The target was a Tfx family DNA-binding protein from Archaeoglobaceae, or possibly one domain of it.

Target sequence: MKVVDSLLTERQLEVYLRRLRGEKLEEIARDLGTTKSNISAIEKKAKRKIELAYNTVRLVEQLVDAQIVSIPPGIDLYEIPGIIYRKGDEMGIKIRYSGPELIKLLVERCGHKLRNREVTRQITVGIKENGEISLF

Starting binder sequence: SELEEAENGIANVFADREERLRDYAEEELEKTDDEEDREEILEDFEALKRLLRRAYRIALRKLRAR

Predicted complex (target, then binder):
């Protein structure tokens, strides 16, 4: 049964909190009359639900007060840092990353939108006033 | 316009995230035979989808207020 206004079941919340406090899988399994393997599965499911919910809320934080730049399909990967820097110059903002660092971030976070060196699906860039970059 | 392009960018971010959420839910359903567990997967997907759509509306409202 789910906790009111929560993605977690009562069992999932209990296991998650006990694990967070440092209790071992064997201890929880013993107390709840089940296996260590079952407790591990419950914990993994709870963690995944929490991660998905948190990542959703984080999108608002990343986009609030950001200047949005869209990089269309067809753009060369190595042209993207220049696009970001030009936008930063227009805003009077110093981007906190070097060109090589931006390339690394693009590959790490948007690699599924790249083929060879070409953008295959729109990449969205959020530029914060403090020079931080979010990539989508 | 620059505003329209920013709105399009934000819309693209949230559409992509909803697609990934749907794909995840479909993968979980493929691995799950128990009817009660399948119902939980579907309920979780709908709840997360509602949260995502609310986050989208908040992001658009803040963009338009600038």
């Amino acid at each position: 049964m789910k906790v009111v206004d929560s993605l977690l079941t009562e069992r999932q919340l209990e296991v998650y909190l006990r694990r967070l406090r440092g209790e071992k899988l064997e201890e929880i399994a013993r107390d709840l009359g089940t296996t260590k393997s079952n407790i591990s599965a419950i914990e993994k499911k709870a963690k995944r639900k929490i991660e998905l919910a948190y990542n959703t809320v984080r999108l608002v934080e990343q986009l609030v007060d950001a200047q949005i730049v869209s990089i269309p399909p067809g753009i060369d990967l190595y042209e993207i840092p220049g696009i970001i820097y030009r936008k930063g110059d227009e805003m009077g903002i110093k981007i906190r990353y070097s060109g090589p660092e931006l390339i690394k971030l693009l590959v790490e976070r948007c690699g599924h939108k790249l083929r060879n060196r070409e953008v295959t699906r729109q990449i969205t860039v959020g530029i914060k006033e403090n020079g931080e970059i979010s990539l989508f | 316009s620059e505003l329209e392009e920013a709105e399009n960018g934000i819309a693209n971010v949230f559409a992509d995230r909803e697609e990934r959420l749907r794909d995840y839910a479909e993968e979980e359903l493929e691995k799950t035979d128990d009817e009660e567990d399948r119902e939980e997967i579907l309920e979780d997907f709908e709840a997360l989808k509602r949260l995502l759509r609310r986050a989208y509306r908040i992001a658009l409202r803040k963009l338009r207020a600038r």

All structures and binding effects described here were predicted by computation, and none was measured.

The first design changed binder glutamate 40 to methionine and arginine 66 to alanine. It ranked lower than the parent sequence (the best so far, here the starting binder). In the second helix, Glu40 had formed salt bridges with target Lys45 and Lys49 and a hydrogen bond to Gln12, whereas neutral methionine only lay against Thr9. At the binder's tail, alanine lost the arginine's contacts with target Asp65 and the Ala66 backbone. Either loss could have contributed.

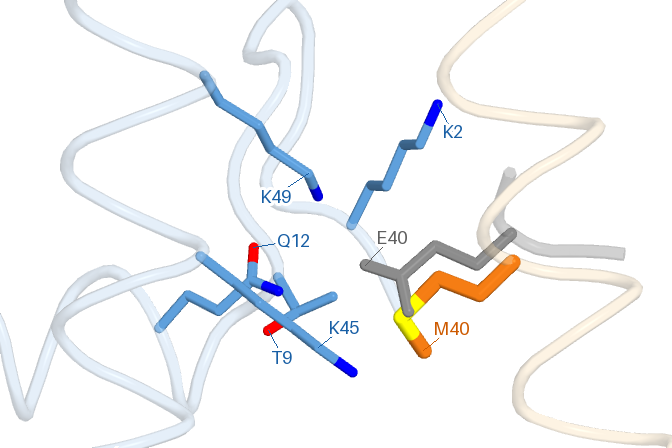
Glutamate 40 to methionine near target Lys2, Thr9, Gln12, Lys45 and Lys49, with the old side chain gray, the new one orange and target residues blue. Throughout, dashed lines are the polar contacts of just the one model drawn; the text follows the consensus of the predictions, so the two can differ.

Mutating alanine 6 to leucine and tyrosine 24 to tryptophan, both in the first helix, was computed to be unfavorable. Leu6 touched target Ile68 just as alanine had, so its extra bulk found no new partner. Tyr24 had rested against target Arg48 and Leu52, but tryptophan kept only Leu52, perhaps because its wider ring fitted less well.

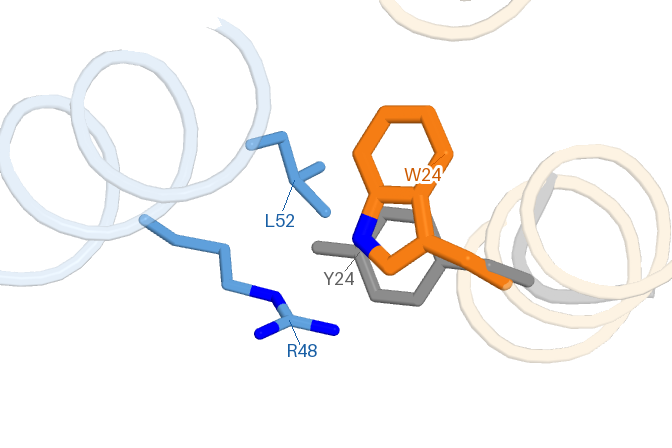
Tyrosine 24 to tryptophan beside target Arg48 and Leu52.

With aspartate 16 changed to valine and aspartate 44 to lysine, the binder was predicted to bind much more weakly. It could not be placed reliably on the target, so the new contacts were unknown. Asp16 had paired with target Arg121, and Asp44 with Lys2 and Lys49. Removing one negative charge and reversing another probably suited these basic patches poorly.

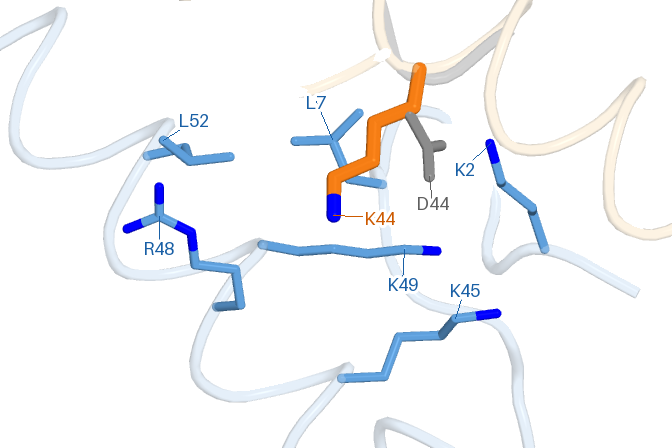
Aspartate 44 to lysine, laid onto the parent's pose, with target Lys2, Leu7, Lys45, Arg48, Lys49 and Leu52.

Glutamate 43 to tryptophan, together with alanine 47 to leucine, was predicted to be tolerated, ranking about level with the parent sequence, which was retained. Position 43 traded a salt bridge to target Lys2 for nonpolar contact with the same residue. Leu47 settled against target Leu7, which alanine had only grazed. The added packing may have offset the lost charge pair.

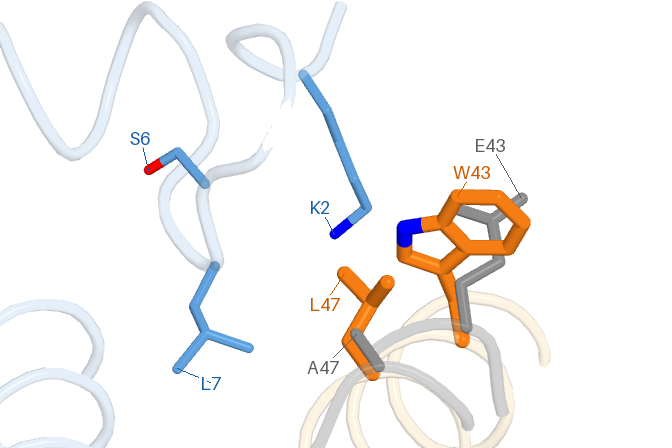
Glutamate 43 to tryptophan and alanine 47 to leucine near target Lys2, Ser6 and Leu7.

Predicted affinity was lower for glutamate 5 to aspartate combined with phenylalanine 14 to arginine. Either acid at position 5 only brushed target Ser70. The clearer change was at position 14, where phenylalanine had covered target Leu59 and Leu63 and arginine made no lasting contact. A charged group is a poor partner for leucines, and new packing elsewhere, such as binder Arg17 against target Phe136, apparently did not compensate.

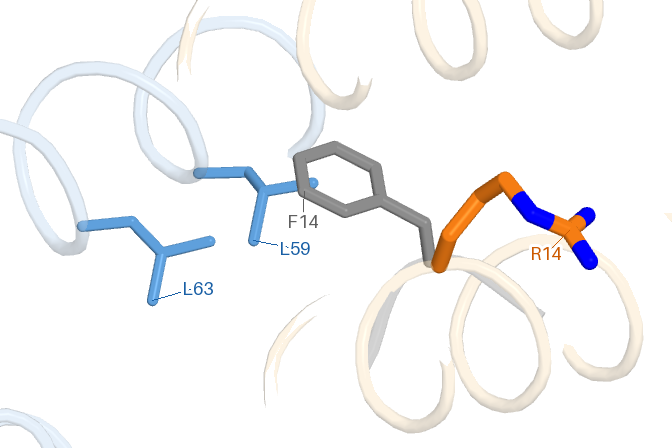
Phenylalanine 14 to arginine beside target Leu59 and Leu63.

The design carrying glutamate 40 to serine and leucine 51 to glutamate ranked far lower. Short, neutral serine kept none of the links from Glu40 to target Gln12, Lys45 and Lys49. Leu51 had sat against target Ala53 and Thr56, while glutamate only skimmed Thr56, plausibly because a carboxylate prefers water to that surface. The distant salt bridge from binder Glu19 to target Arg121 also disappeared.

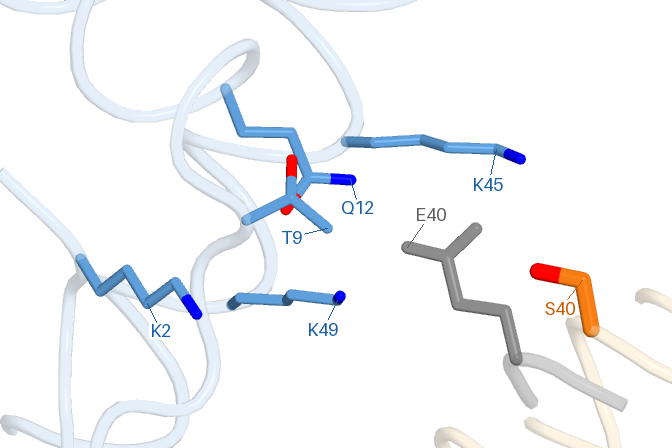
Glutamate 40 to serine with target Lys2, Thr9, Gln12, Lys45 and Lys49.

Changing asparagine 8 to lysine and isoleucine 10 to tryptophan was predicted to be severely damaging, and no dependable binding arrangement emerged. Asn8 had hydrogen-bonded to target Gln122, and Ile10 had nestled against target Leu63 and Ile68. Tryptophan may have been too large for that space, although the lysine's share could not be separated out.

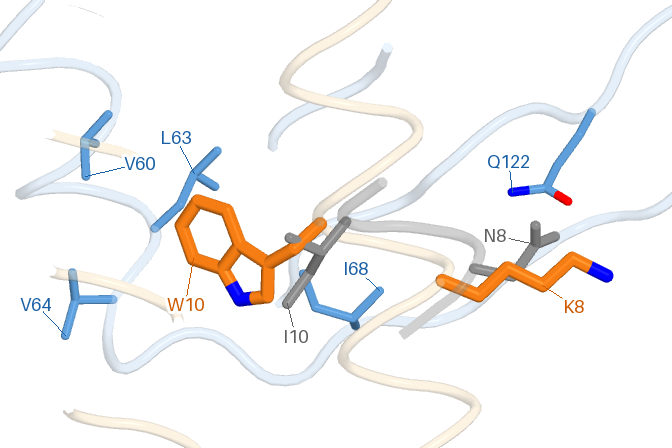
Isoleucine 10 to tryptophan and asparagine 8 to lysine with target Val60, Leu63, Val64, Ile68 and Gln122.

Near the end of the second helix, leucine 63 to tryptophan and arginine 64 to leucine were computed to be favorable, and this design became the parent sequence. Neither original residue had engaged the target consistently. Trp63 now lay against target Val64 and Ile68 and hydrogen-bonded to the Ala66 backbone, a good use of a large ring that carries an NH group. Binder Leu64 stayed out of contact, making tryptophan the likelier contributor. Binder Glu5 also gained hydrogen bonds with target Ser70, while the salt bridges from binder Glu40 to Lys49 and from Asp44 to Lys2 lapsed.

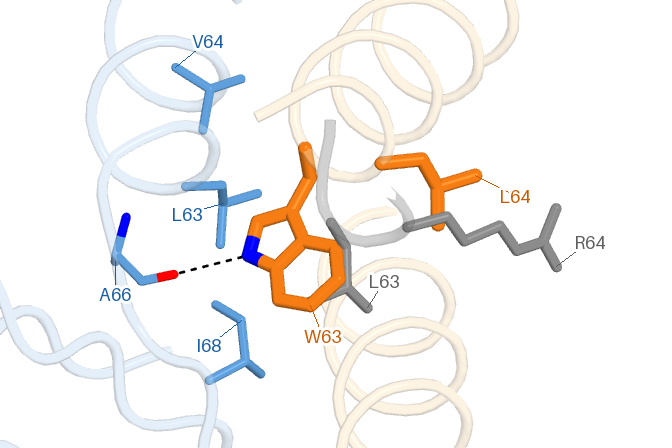
Leucine 63 to tryptophan and arginine 64 to leucine near target Leu63, Val64, Ala66 and Ile68.

On this background, glutamate 19 to arginine plus alanine 59 to isoleucine gave a much lower predicted affinity. The salt bridge from Glu19 to target Arg121 gave way to two positive charges close together. Ile59 extended alanine's contact with target Val60 to Leu63 and Val64, but binder Ile10 and Val13 lost touch with that same Leu63. Both repulsion and crowding were plausible causes.

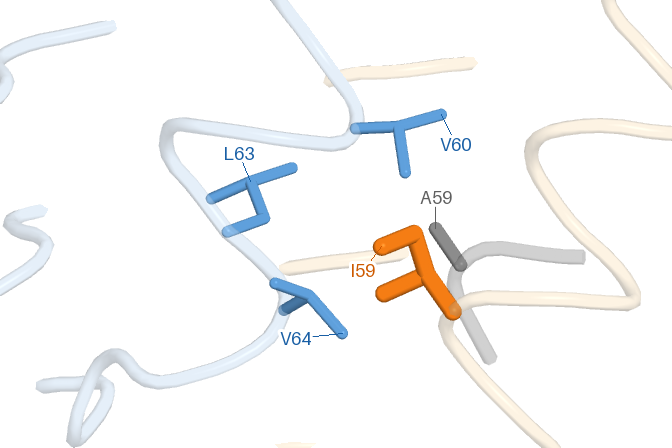
Alanine 59 to isoleucine against target Val60, Leu63 and Val64.

Glutamate 2 to aspartate with alanine 59 to proline ranked far below the parent sequence. Asp2 formed a salt bridge with target Lys87, where the parent's glutamate had only brushed Gln67. Pro59 touched target Leu63 and Val64 in place of Val60, and binder Trp63 lost its contact with Val64. Proline lacks the backbone NH that a helix needs, so it may have distorted this end of the binder.

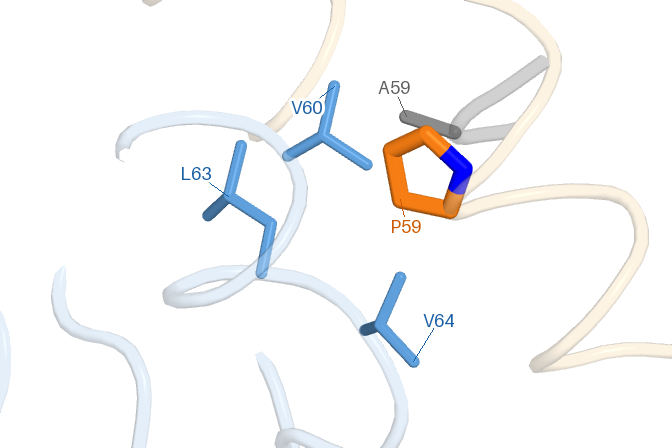
Alanine 59 to proline with target Val60, Leu63 and Val64.

The binder was predicted to bind more weakly after mutation of asparagine 12 to tyrosine and glutamate 43 to glutamine. Tyr12 leaned on target Gln122 as asparagine had. Gln43 gave up a marginal contact with target Lys2, and binder Arg17 came away from target Leu59. These small shifts did not clearly explain the result.

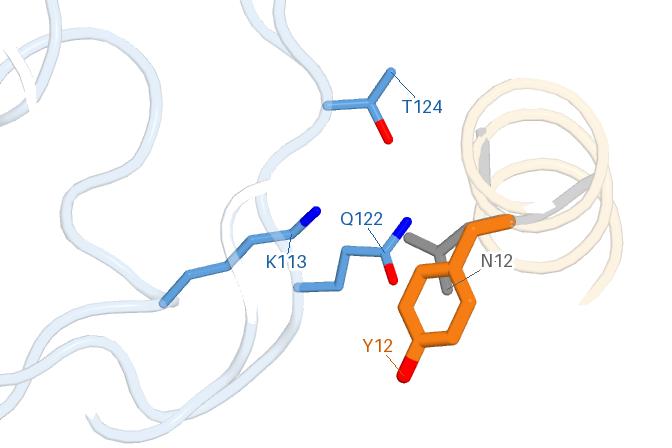
Asparagine 12 to tyrosine near target Lys113, Gln122 and Thr124.

Replacing glutamate 40 with lysine and glutamate 43 with alanine was computed to be strongly unfavorable. The salt bridge from Glu40 to target Lys45 was lost, and neither new residue held on to the target. Since Glu43 had made only a faint contact, the charge reversal beside Lys45 was the likelier cause. Methionine, serine and lysine at position 40 had all appeared in lower-ranking designs, consistent with a preference for an acid.

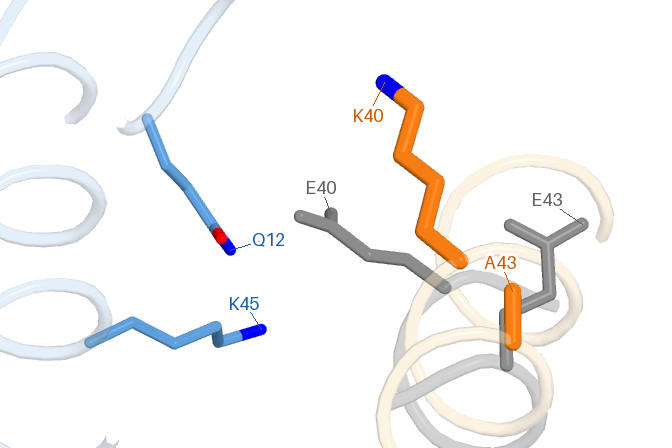
Glutamate 40 to lysine and glutamate 43 to alanine with target Gln12 and Lys45.

A design pairing glutamate 5 to aspartate with alanine 6 to leucine was predicted to bind far more weakly. In this parent, Glu5 lay along target Val69 and Ser70 and hydrogen-bonded with Ser70, which the shorter aspartate hardly reached. Leu6 still met target Ile68, but binder Ile10 lost both Ile68 and Leu63, and Asn8 lost its bond to Gln122. The first helix may have been nudged out of its seat.

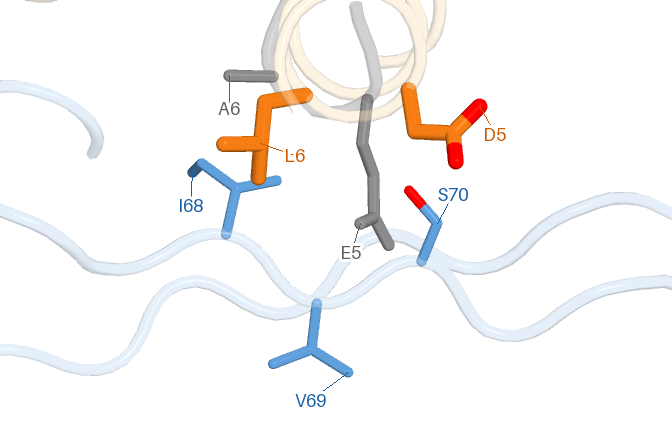
Glutamate 5 to aspartate and alanine 6 to leucine beside target Ile68, Val69 and Ser70.

Glycine 9 to asparagine and phenylalanine 14 to tryptophan together ranked much lower, and the modelled complex was too uncertain to interpret. Gly9 had made a backbone hydrogen bond to target Thr124, a close approach that could leave little room for a side chain. Tryptophan may also have overfilled the site of Phe14 on target Leu59 and Leu63.

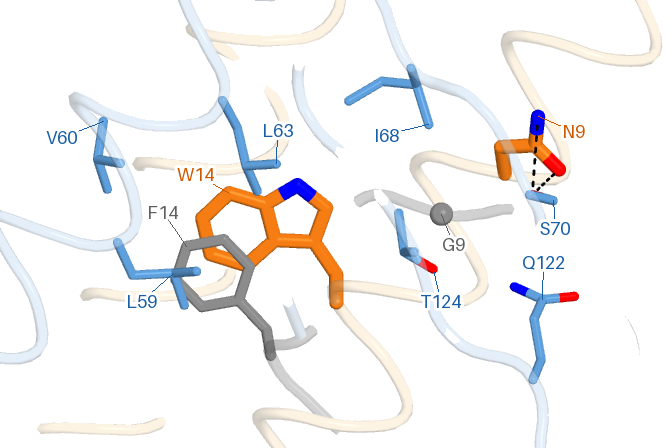
Glycine 9 to asparagine and phenylalanine 14 to tryptophan with target Leu59, Val60, Leu63, Ile68, Ser70, Gln122 and Thr124.

Mutation of phenylalanine 14 to leucine and alanine 59 to histidine was predicted to be highly damaging. Again the binder found no trustworthy position. Leucine offers less surface than phenylalanine to cover target Leu59 and Leu63, and histidine is bulky and polar for the spot where alanine met target Val60. Every replacement at binder positions 14 and 59 had fared poorly, suggesting a close fit, though none was tested alone.

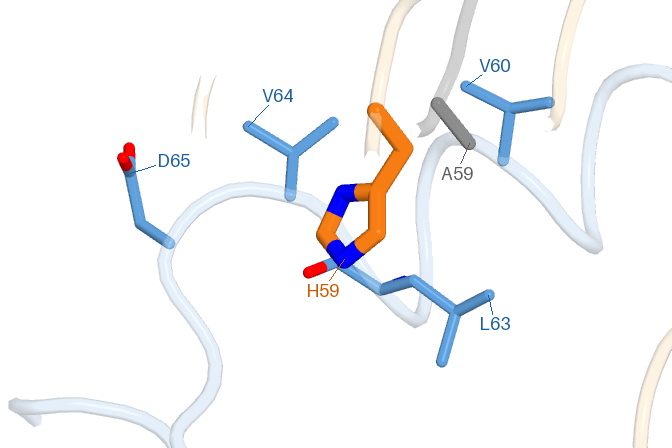
Alanine 59 to histidine near target Val60, Leu63, Val64 and Asp65.

Alanine 47 to glutamine, made with arginine 61 to glutamate, raised the predicted affinity, and both mutations entered the parent sequence. Ala47 had scarcely reached target Lys2 and Leu7. Glutamine lay against Leu7 and hydrogen-bonded to Lys49 and to the backbone of Ser6 and Leu7. Its amide can both donate and accept hydrogen bonds, which may explain why the earlier design with leucine here only broke even. Position 61 stayed clear of the target before and after, though its charge could have mattered indirectly.

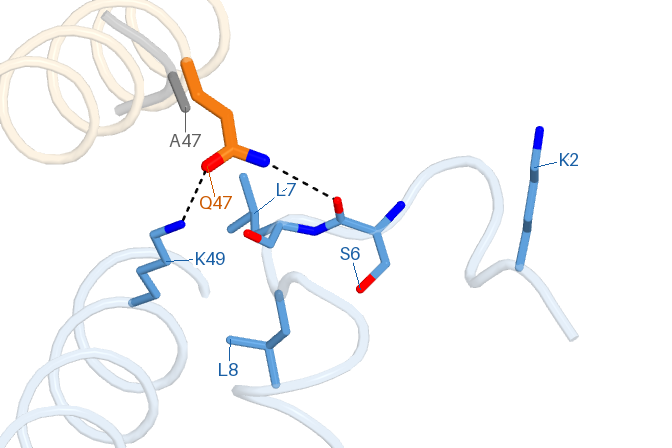
Alanine 47 to glutamine with target Lys2, Ser6, Leu7, Leu8 and Lys49.

Changing glutamate 5 to asparagine and glutamine 47 to lysine ranked lower than the new parent sequence. Asn5 kept a backbone hydrogen bond to target Ser70 but lost the rest of the glutamate's hold on Val69 and Ser70. Lys47 only grazed target Ser6 and Leu7. Its amine cannot accept a hydrogen bond from target Lys49 and would be expected to repel that residue.

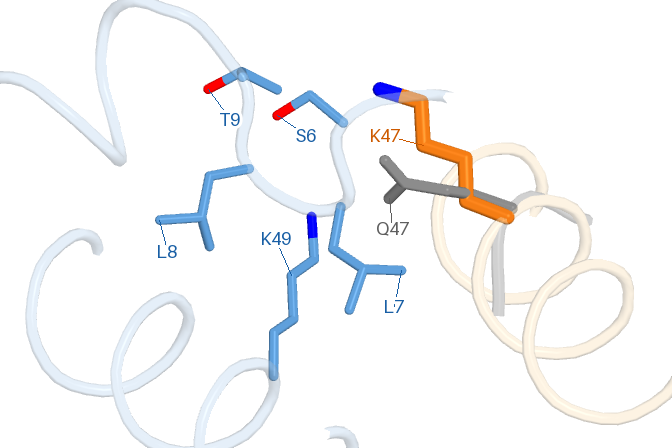
Glutamine 47 to lysine with target Ser6, Leu7, Leu8, Thr9 and Lys49.

The combination of aspartate 44 to glutamate and leucine 48 to lysine was computed to be unfavorable. Despite keeping its charge, Glu44 lost the salt bridge to target Lys49, suggesting that side-chain length mattered too. Lys48 retained the leucine's contact with target Leu52 but not with Leu7, and it brought positive charge to an already basic area. Binder Tyr24 also parted from target Arg48.

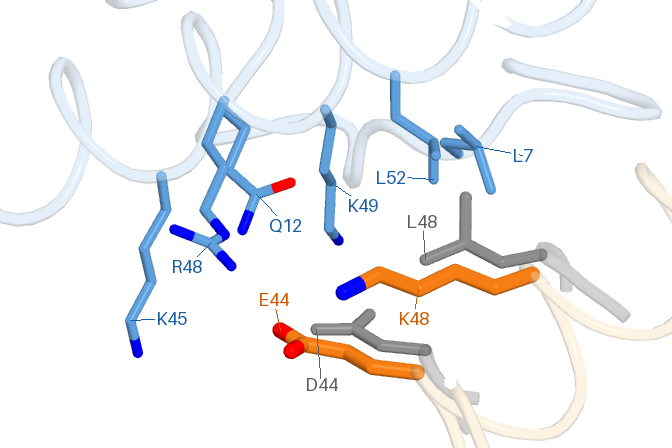
Leucine 48 to lysine and aspartate 44 to glutamate with target Leu7, Gln12, Lys45, Arg48, Lys49 and Leu52.

Arginine 17 to asparagine and leucine 52 to asparagine were jointly predicted to be advantageous, and both were kept. Asn17 preserved the arginine's contact with target Leu59 and added a hydrogen bond to Thr56. Asn52 sat against Thr56, which leucine had only brushed. Small amides seemed to suit this threonine, a hydroxyl amid nonpolar residues. Binder Leu21 and Tyr24 also gained contact with target Leu52, although binder Ile10 left Ile68 and Gln47 lost its bond to the Leu7 backbone.

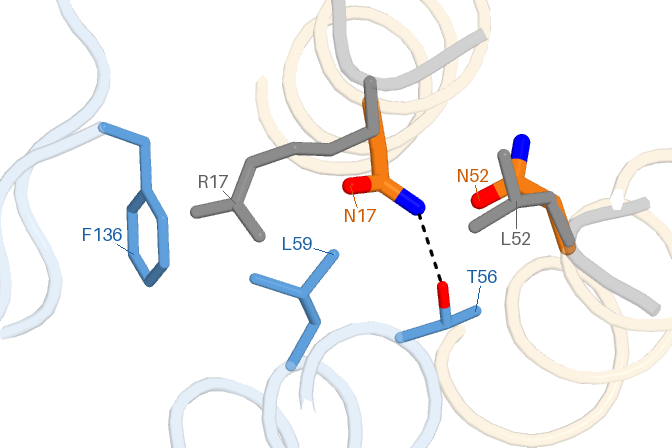
Arginine 17 to asparagine and leucine 52 to asparagine around target Thr56, Leu59 and Phe136.

This last design was the best overall and ranked far higher than the starting binder, with a confidently predicted interface. It carried the new residues Asn17, Gln47, Asn52, Glu61, Trp63 and Leu64.

Final binder sequence: SELEEAENGIANVFADNEERLRDYAEEELEKTDDEEDREEILEDFEQLKRLNRRAYRIALEKWLAR

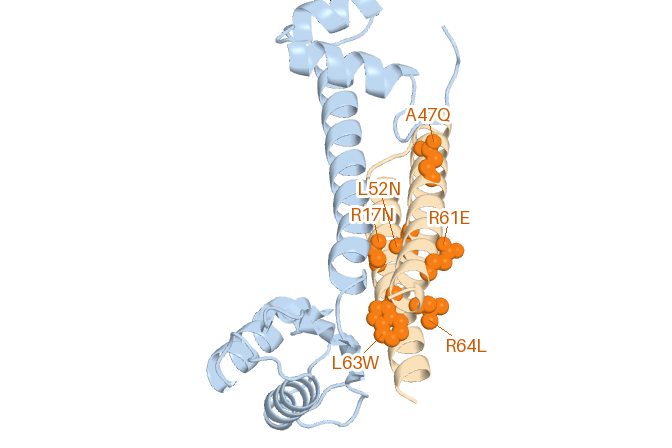
The final complex, with the target pale blue, the binder pale orange and side chains that differ from the start as orange spheres.

For this target, the predictions favored a closely fitted nonpolar center. Binder Ile10, Val13 and Phe14 covered target Leu59 and Leu63, while Leu21, Tyr24, Leu48 and Leu51 lined the target helix from Arg48 to Val57. Binder Trp63 extended this surface to target Val64 and Ile68, and positions 6, 9 and 59 did best when small.

Around that center, the predictions favored acids facing the target's basic residues: binder Asp16 and Glu19 at Arg121, Glu40 at Lys45 and Asp44 at Lys49. They also favored hydrogen-bonding side chains of suitable reach, with binder Glu5 at Ser70, Gln47 at Lys49, and Asn17 and Asn52 around Thr56. They disfavored positive charge facing the basic patches, charged residues at binder positions 14, 48 and 51, extra bulk in the snug sites, and proline within the helix. Because mutations were always made in pairs, each single-position preference remained an inference.